# Antibody Fv design against an archease domain-containing protein

Target, from an unclassified Parcubacteria group bacterium: MKQFELLPHTADIRLKVYGRDLKELFINAVKALAFLLKEEVDQKKTRAAQQTVSATSNDIPNLLVDFLSEILTRSEIHNIVYPEVEDMSIQPLRTTHSAEAILIGYPVEKFDRDVKAVTYHEVDIERNDEGMLETLLVFDI

Starting Fv: VH: EVQLQQSGPELVKPGASVKISCKASGYTFLDYLMNWVKQSHGKNLEWIGLINPKRVITRYNQKFKGKATLTVDKSSRTAYMELLSLTSEDSAVYYCAREKPPLYYMDVWGAGTTVTVSS VL: DIQMTQTTSSLSASLGDRVTISCRASQDVHDQLHWYQQKPDGTVNLLIFYASSLHSGVPSRFSGSGSGTDYSLTISNLEQEDIATYFCQQTVSEPYTFGGGTKLEIK

In silico complex, binder last:
């Protein structure tokens, strides 16, 4: 099952992310961000660290961007990529939505790409012809 | 020798602001995060936040948002914390402490700066 | 927020004793638990990182153990210079939080 795919691009990075439900879509988006930052991580040569990450927003597409932006910031601060999600919850509230996850991260000496931002551009979570949720993600570099 | 040299004690009035400095020496300043910690009543330690001096990115304990502002001056290898709108509850000893990413622990601490807010 | 509890706030012991200081977290901290020593003059030193790893230059009479929510710092063969307050800290979840400290005095 395809989790994400890199699309043709010129000035930014464009990905399409898939999931059977919203939780899986968010998990696959986290994996996609980690892949952009560092395609290969030797998990046996580095000590794993764990971090609890959360975000809130007034709609689900913005929640996804805000959640990934939090992870990007933490990755840049501590020189870590987070390719693994141990636990994930997405809770609808009356006027807001929240996401919380326990992420497993691995130190890196440098990133493969200098990702400047996760943008709100073209994020639109819809069900495709195969019955999967999908959205475009656009990253500034 | 790795050292974090903090500015001297401050006696200030309620409603004022204070800016505490933490000058680093003996290591590559841009390679380490700088954490700030508050100690109240000689007992309780609270993490205020941190700054990555290379990327100029900050993280705050939500309790201290609006109270504390963290900055750096790369050329002088100095980290700063400004405390705003001081009250007696801000009277404490404040520490800077460096952290080598990605380790998540503070290996060298400054000697502390005592802030006393008198009415 | 993850609460860190050191139930013993003050401890008195004799030179040469073995003492154990406890730290309990309100939820699993996944061994991201560190121990600091604060001397009476205010000097703070890192002792143990990631539950059990000894920081460089720290005497081997210090050791750390535990997992999940329950952690301990052990000082064997207590010396005069070990008069201090000892703090645990978790760094798995922001805000990073400290225990309330355990003050060690020598009889």
């Amino acid at each position: 099952m395809k989790q994400f795919e890199l699309l043709p691009h010129t000035a930014d990075i464009r990905l399409k992310v898939y999931g059977r439900d919203l939780k899986e879509l968010f998990i696959n988006a986290v994996k996609a961000l980690a892949f952009l930052l560092k395609e290969e991580v030797d998990q046996k040569k580095t000590r794993a660290a764990q971090q609890t990450v959360s975000a809130t927003s007034n709609d689900i597409p913005n929640l996804l961007v805000d959640f990934l932006s939090e992870i990007l910031t933490r990755s840049e601060i501590h020189n870590i990529v987070y390719p693994e999600v141990e636990d994930m919850s997405i809770q609808p509230l009356r006027t807001t939505h929240s996401a919380e996850a326990i992420l497993i991260g691995y130190p890196v000496e440098k990133f493969d790409r200098d990702v400047k931002a996760v943008t709100y551009h073209e994020v639109d979570i819809e069900r495709n012809d195969e019955g999967m949720l999908e959205t475009l993600l656009v990253f500034d570099i | 020798e790795v050292q974090l040299q903090q500015s001297g004690p401050e006696l200030v009035k309620p409603g004022a602001s204070v800016k505490i400095s933490c000058k680093a020496s003996g290591y590559t300043f841009l390679d380490y995060l700088m954490n700030w910690v508050k100690q109240s009543h000689g007992k309780n330690l609270e993490w205020i936040g941190l700054i990555n001096p290379k990327r100029v990115i900050t993280r705050y304990n939500q309790k201290f948002k609006g109270k504390a502002t963290l900055t750096v001056d790369k050329s002088s290898r100095t980290a700063y914390m400004e405390l705003l709108s001081l009250t007696s509850e801000d009277s404490a000893v404040y520490y800077c402490a460096r952290e080598k990413p990605p380790l998540y622990y503070m290996d060298v601490w400054g000697a502390g700066t005592t802030v006393t807010v008198s009415s | 927020d993850i609460q860190m509890t050191q139930t013993t706030s003050s401890l008195s012991a004799s030179l040469g004793d073995r003492v154990t200081i406890s730290c309990r977290a309100s939820q699993d901290v996944h061994d991201q638990l560190h121990w600091y020593q604060q001397k009476p003059d205010g000097t703070v030193n890192l002792l143990i990182f990631y539950a059990s790893s000894l920081h460089s230059g720290v005497p081997s009479r210090f050791s750390g153990s535990g997992s999940g929510t329950d952690y301990s710092l052990t000082i064997s063969n207590l010396e005069q210079e070990d008069i201090a307050t000892y703090f645990c800290q978790q760094t798995v979840s922001e805000p990073y939080t400290f225990g309330g400290g355990t003050k060690l005095e020598i009889k």

The site has two parts. A target helix carrying E70, R74, E76, I77 and H78, followed by loop residue I80, faces the heavy chain. The target stretch from A49 to T52 mostly faces the light chain.

All structures and outcomes here are computed predictions, not laboratory measurements. Numbering is sequential along each chain. Each design is built on, and compared with, the best so far, called the template.

## 1. Heavy-chain L50Y and Y104T

This pair scores far below the template, and no reliable pose emerges. Heavy-chain Y104, in CDR-H3, normally rests against target A49, Q51, H78 and I80 and hydrogen-bonds to Y82. Threonine is probably too short to span that surface, though enlarging heavy-chain L50, which only grazes target I77 and H78, may also matter.

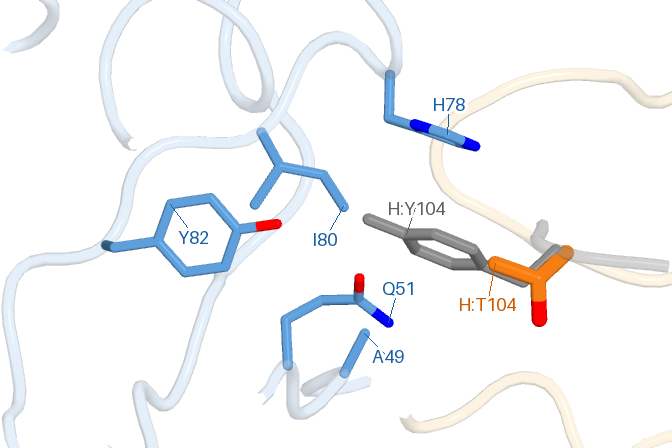
Heavy-chain Y104T, overlaid on the template's pose near target Q51, H78, I80 and Y82, with the old side chain gray, the new one orange and the target blue. These views use one predicted model apiece and draw its polar contacts as dashes; the text follows the consensus of the predictions, so the two can differ.

## 2. Heavy-chain L50Y, N52F and Y104W

These mutations are predicted to weaken binding. Heavy-chain Y50 and F52 both lie against target I77, but phenylalanine cannot make asparagine's hydrogen bond to its backbone. Heavy-chain W104 keeps tyrosine's packing while switching its hydrogen bond from target Y82 to H78, which loses contact with heavy-chain L33 and E99. The added bulk may crowd the helix end.

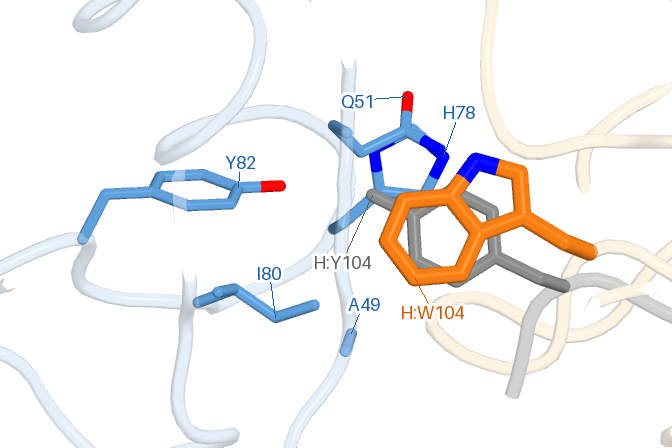
Heavy-chain Y104W beside target Q51, H78, I80 and Y82.

## 3. Heavy-chain L33M and R59N

By the model, this design is much less likely to bind, and its placement is uncertain. In the template, heavy-chain L33 in CDR-H1 covers target I77 and H78, while heavy-chain R59 in CDR-H2 forms a salt bridge with target E70. Asparagine lacks that charge, and methionine replaces a branched side chain with a more flexible one.

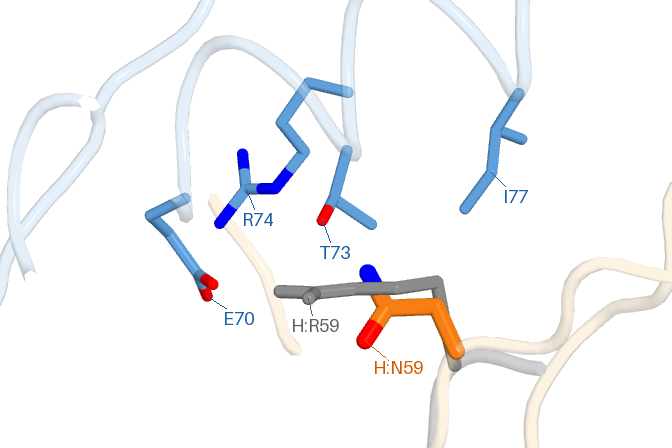
Heavy-chain R59N with target E70, R74 and I77.

## 4. Heavy-chain L33A, N52D and Y104S

The combination is expected to reduce affinity sharply and yields no dependable complex. Alanine and serine remove much of the surface that meets target I77, H78 and I80. Aspartate also lacks the amide donor with which heavy-chain N52 probably bonds to the target backbone. Any of these could contribute.

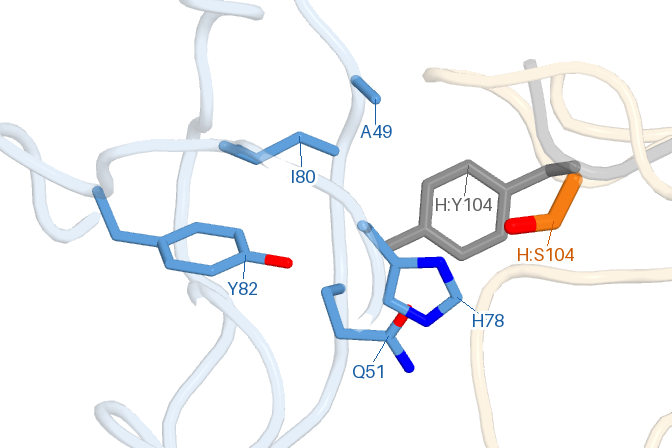
Heavy-chain Y104S near target Q51, H78, I80 and Y82.

## 5. Heavy-chain R59N and P101Q

This design scores below the template. Heavy-chain N59 still touches target I77 but loses the E70 salt bridge, and heavy-chain Q101 only brushes target H78, where proline sits snugly. A new salt bridge between light-chain E94 and target R74 apparently does not compensate. Since R59N keeps a pose here, L33M may explain the steeper fall in design 3.

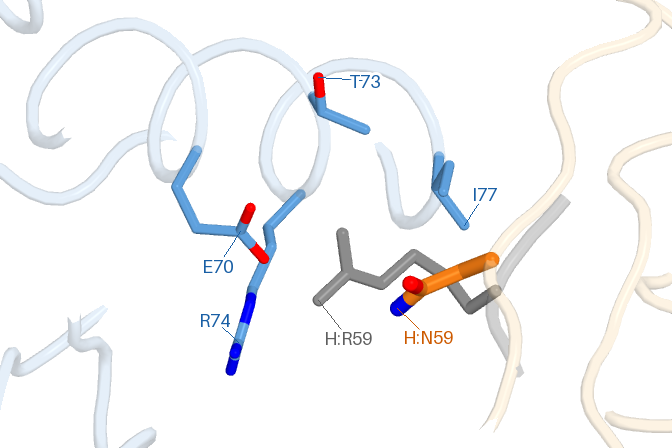
Heavy-chain R59N facing target E70, R74 and I77.

## 6. Heavy-chain L33F and R59I

Predicted binding is far weaker with this pair, and the model settles on no convincing pose. Isoleucine could suit target I77 but offers E70 no countercharge. Phenylalanine may be too large for the space leucine occupies beside target I77 and H78.

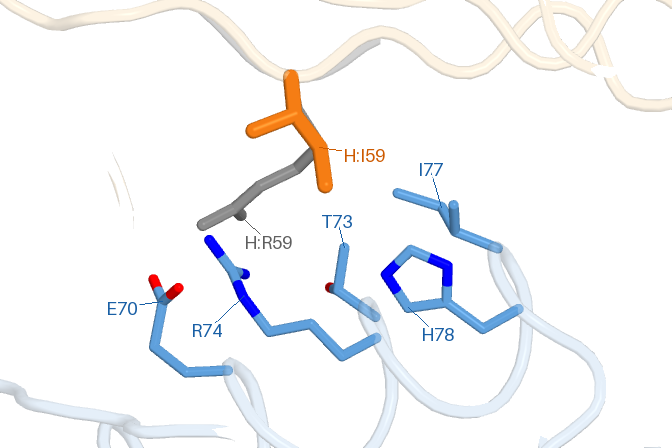
Heavy-chain R59I among target E70, R74, I77 and H78.

## 7. Heavy-chain Y104F and light-chain H30K

These mutations are predicted to strengthen binding, and both enter the template. Heavy-chain F104 retains packing against target Q51, H78 and I80, suggesting that the ring matters more than the lost hydrogen bond to Y82. Light-chain K30, in CDR-L1, gives up histidine's hydrogen bond to target Q50, while neighboring light-chain Q32 gains one to target Q51. The contacts do not clearly explain the gain.

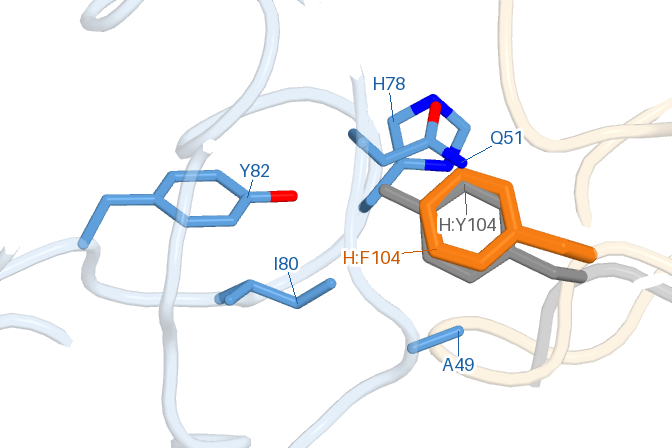
Heavy-chain Y104F against target Q51, H78, I80 and Y82.

## 8. Heavy-chain N52H and light-chain V92I

The pair scores above the template and is carried forward. Heavy-chain H52 trades a backbone hydrogen bond for packing against target I77. Light-chain I92, in CDR-L3, preserves valine's main-chain hydrogen bonds to target Q51 and T52 and adds packing on Q50 and Q51. Modestly larger side chains may fill both spots better, though their effects cannot be separated.

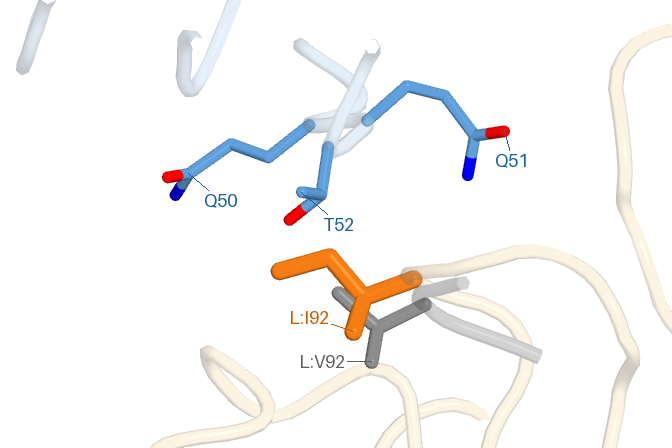
Light-chain V92I alongside target Q50, Q51 and T52.

## 9. Heavy-chain L33H and P101H

The model finds this design far less likely to bind and cannot place it reliably. Both original heavy-chain residues present nonpolar surfaces to target H78. Polar rings may fit poorly there, and losing proline could loosen CDR-H3.

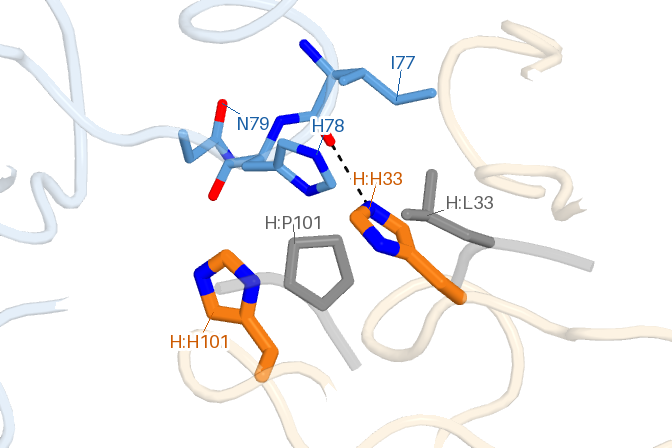
Heavy-chain L33H and P101H around target I77, H78 and N79.

## 10. Light-chain F49W and Y50R

Predicted affinity is about unchanged, so the template stays. Light-chain R50, in CDR-L2, packs against target R47 as tyrosine does and adds a hydrogen bond to the backbone of target A48. Repulsion between the arginines may cancel that benefit. Light-chain W49, in the framework, hardly reaches the target.

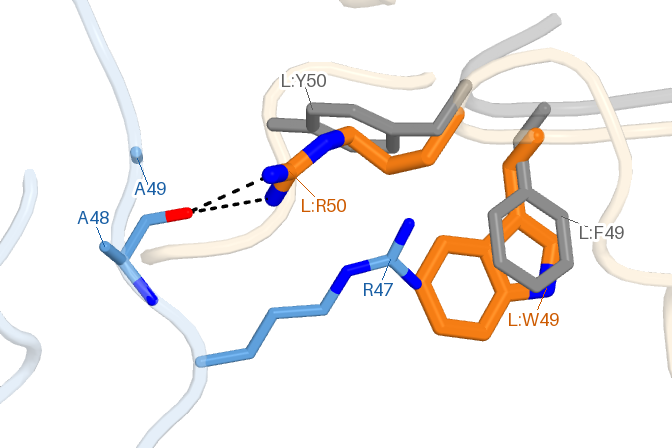
Light-chain F49W and Y50R near target R47, A48 and A49.

## 11. Heavy-chain F104M and light-chain F49T

This design scores about level with the template and is not kept. Heavy-chain M104 holds target Q51 and H78 but loses I80, so a long nonpolar side chain seems able to stand in for the ring. Light-chain position 49 makes no lasting contact with either residue in place.

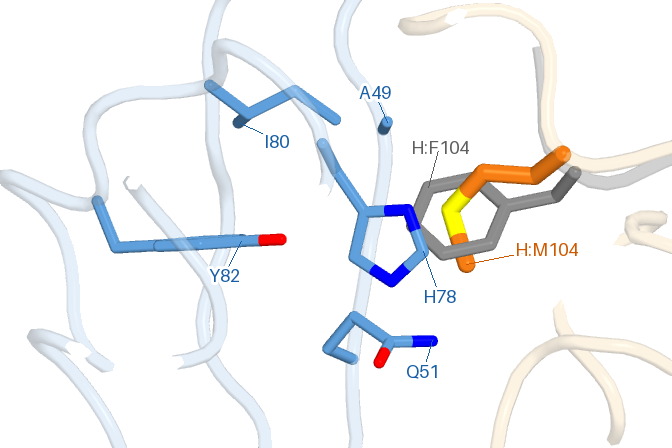
Heavy-chain F104M beside target Q51, H78 and I80.

## 12. Heavy-chain E99N and P102A

Little change in affinity is expected, and the template remains. Shortening heavy-chain E99 removes its hydrogen bond to target H78. Heavy-chain A102 still meets target I80 and P107 and gains a main-chain hydrogen bond with H78, plausibly through the backbone NH that proline lacks. These changes may offset each other.

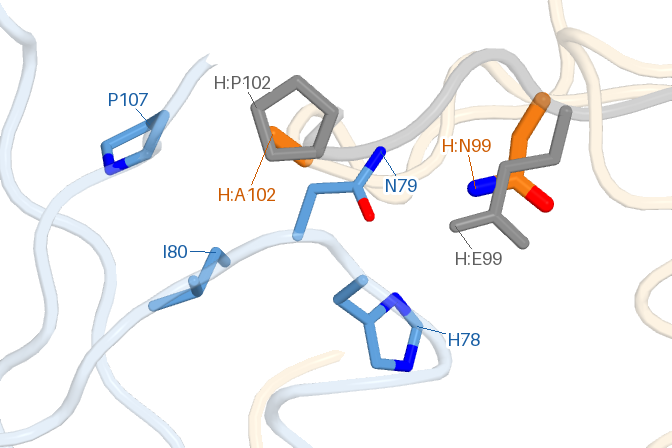
Heavy-chain E99N and P102A with target H78, I80 and P107.

## 13. Heavy-chain I57Y and R59Q

These CDR-H2 mutations are predicted to weaken binding greatly. Heavy-chain Y57 extends its packing from target I77 to T73 and E76, but heavy-chain Q59 loses the E70 salt bridge. Heavy-chain L33 and E99 also let go of target H78. Broader coverage of the helix does not appear to make up for these losses.

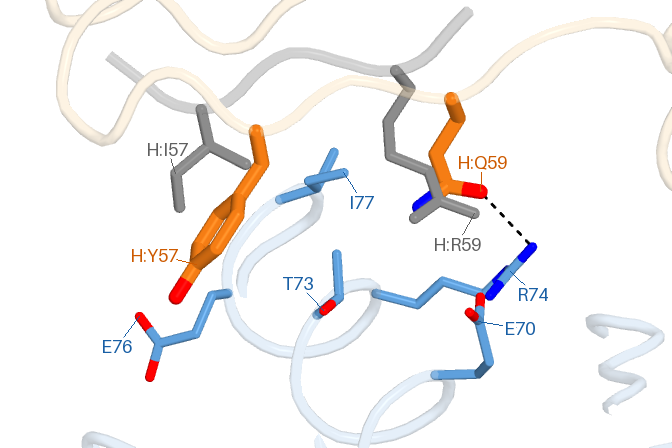
Heavy-chain I57Y and R59Q along target E70, T73, E76 and I77.

## 14. Heavy-chain E99R and light-chain E94R

The two charge reversals score far below the template, leaving no trustworthy pose. Light-chain E94 sits close to target E70, which might favor arginine, but it also touches target R74, which would repel it. At heavy-chain position 99, arginine may be too long to fit beside target H78.

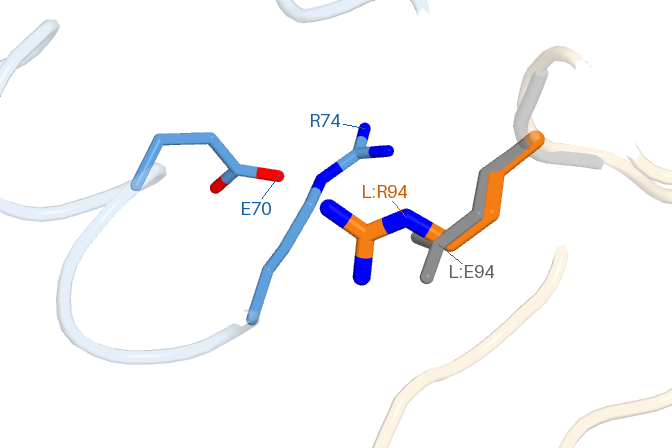
Light-chain E94R, overlaid on the template's pose, with target E70 and R74.

## 15. Heavy-chain R55K and E99Q, light-chain S52D

This set is expected to enhance affinity and becomes the template. Where heavy-chain R55 merely packs against target E76, lysine forms a salt bridge and a hydrogen bond to its backbone. Light-chain E94 also pairs with target R74. Heavy-chain Q99 has only faint contact with target H78, and light-chain D52 has no steady partner. The charge pairing is a plausible, though not isolated, cause.

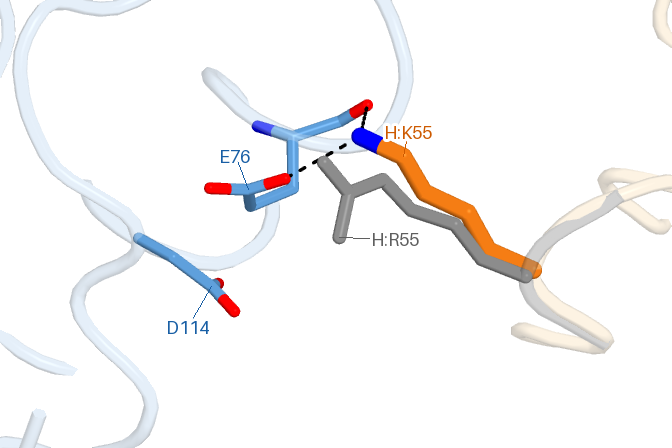
Heavy-chain R55K with target E76 and D114.

## 16. Heavy-chain L33Y and light-chain T91L

By the model, binding becomes much less likely. Heavy-chain Y33 adds hydrogen bonds to target H78 and the I77 backbone, but heavy-chain P101 loses H78, and light-chain K30 loses the salt bridge it has with target E86 in the template. Light-chain L91 keeps threonine's main-chain bond to target Q51. The tyrosine may be displacing useful contacts.

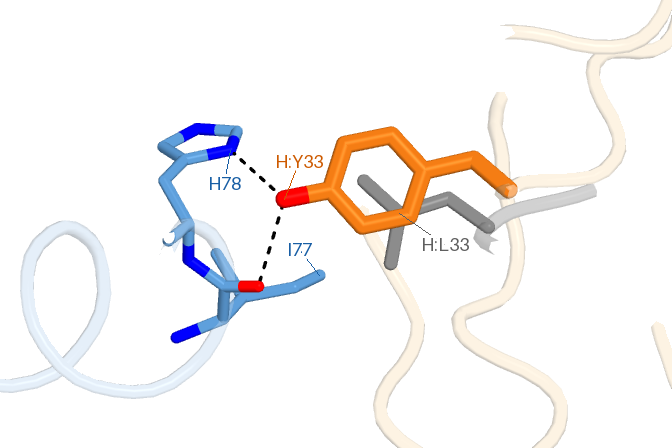
Heavy-chain L33Y against target I77 and H78.

## 17. Heavy-chain L33Y and light-chain I92L

This pair scores well below the template, a large drop. Light-chain L92 keeps the main-chain bond to target T52 and extends its packing to Q50 and I102. Heavy-chain Y33 again hydrogen-bonds to the helix end while heavy-chain P101 loses target H78. The repeated pattern points toward L33Y, although it is never tested alone.

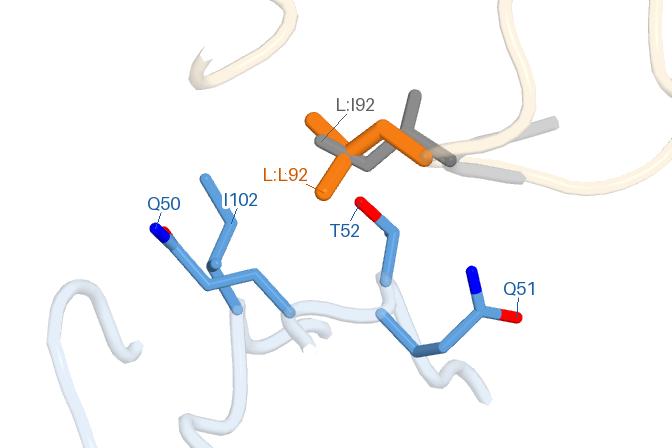
Light-chain I92L next to target Q50, Q51, T52 and I102.

## The best design

Design 15 is the best overall and scores far above the starting Fv, with a confidently predicted interface. It carries heavy-chain N52H, R55K, E99Q and Y104F and light-chain H30K, S52D and V92I.

Final Fv: VH: EVQLQQSGPELVKPGASVKISCKASGYTFLDYLMNWVKQSHGKNLEWIGLIHPKKVITRYNQKFKGKATLTVDKSSRTAYMELLSLTSEDSAVYYCARQKPPLFYMDVWGAGTTVTVSS VL: DIQMTQTTSSLSASLGDRVTISCRASQDVKDQLHWYQQKPDGTVNLLIFYADSLHSGVPSRFSGSGSGTDYSLTISNLEQEDIATYFCQQTISEPYTFGGGTKLEIK

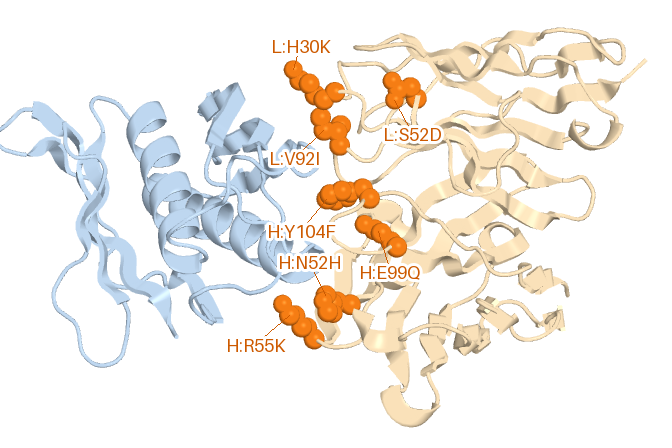
The final complex, with the target pale blue, the binder pale orange and the mutated side chains as orange spheres.

## What the target wants

The predictions favor a close, largely nonpolar fit around target I77, H78 and I80. Heavy-chain L33, L50, H52 and I57 surround I77, while heavy-chain P101 meets H78. Heavy-chain position 104 suits phenylalanine or methionine, and position 102 tolerates proline or alanine.

Around this core, they favor complementary charges: heavy-chain R59 with target E70, heavy-chain K55 with target E76, light-chain E94 with target R74 and light-chain K30 with target E86. Light-chain T91 and I92 hold the target strand at Q51 and T52 through main-chain hydrogen bonds.

The predictions disfavor replacing heavy-chain L33, R59 or P101, putting small polar residues at heavy-chain 104, and pairing arginines at heavy-chain 99 and light-chain 94. All of these are tested only in combination, so individual blame remains uncertain. Extra contacts from a bulky residue are no guarantee of stronger predicted binding, especially when existing contacts with target H78 are lost.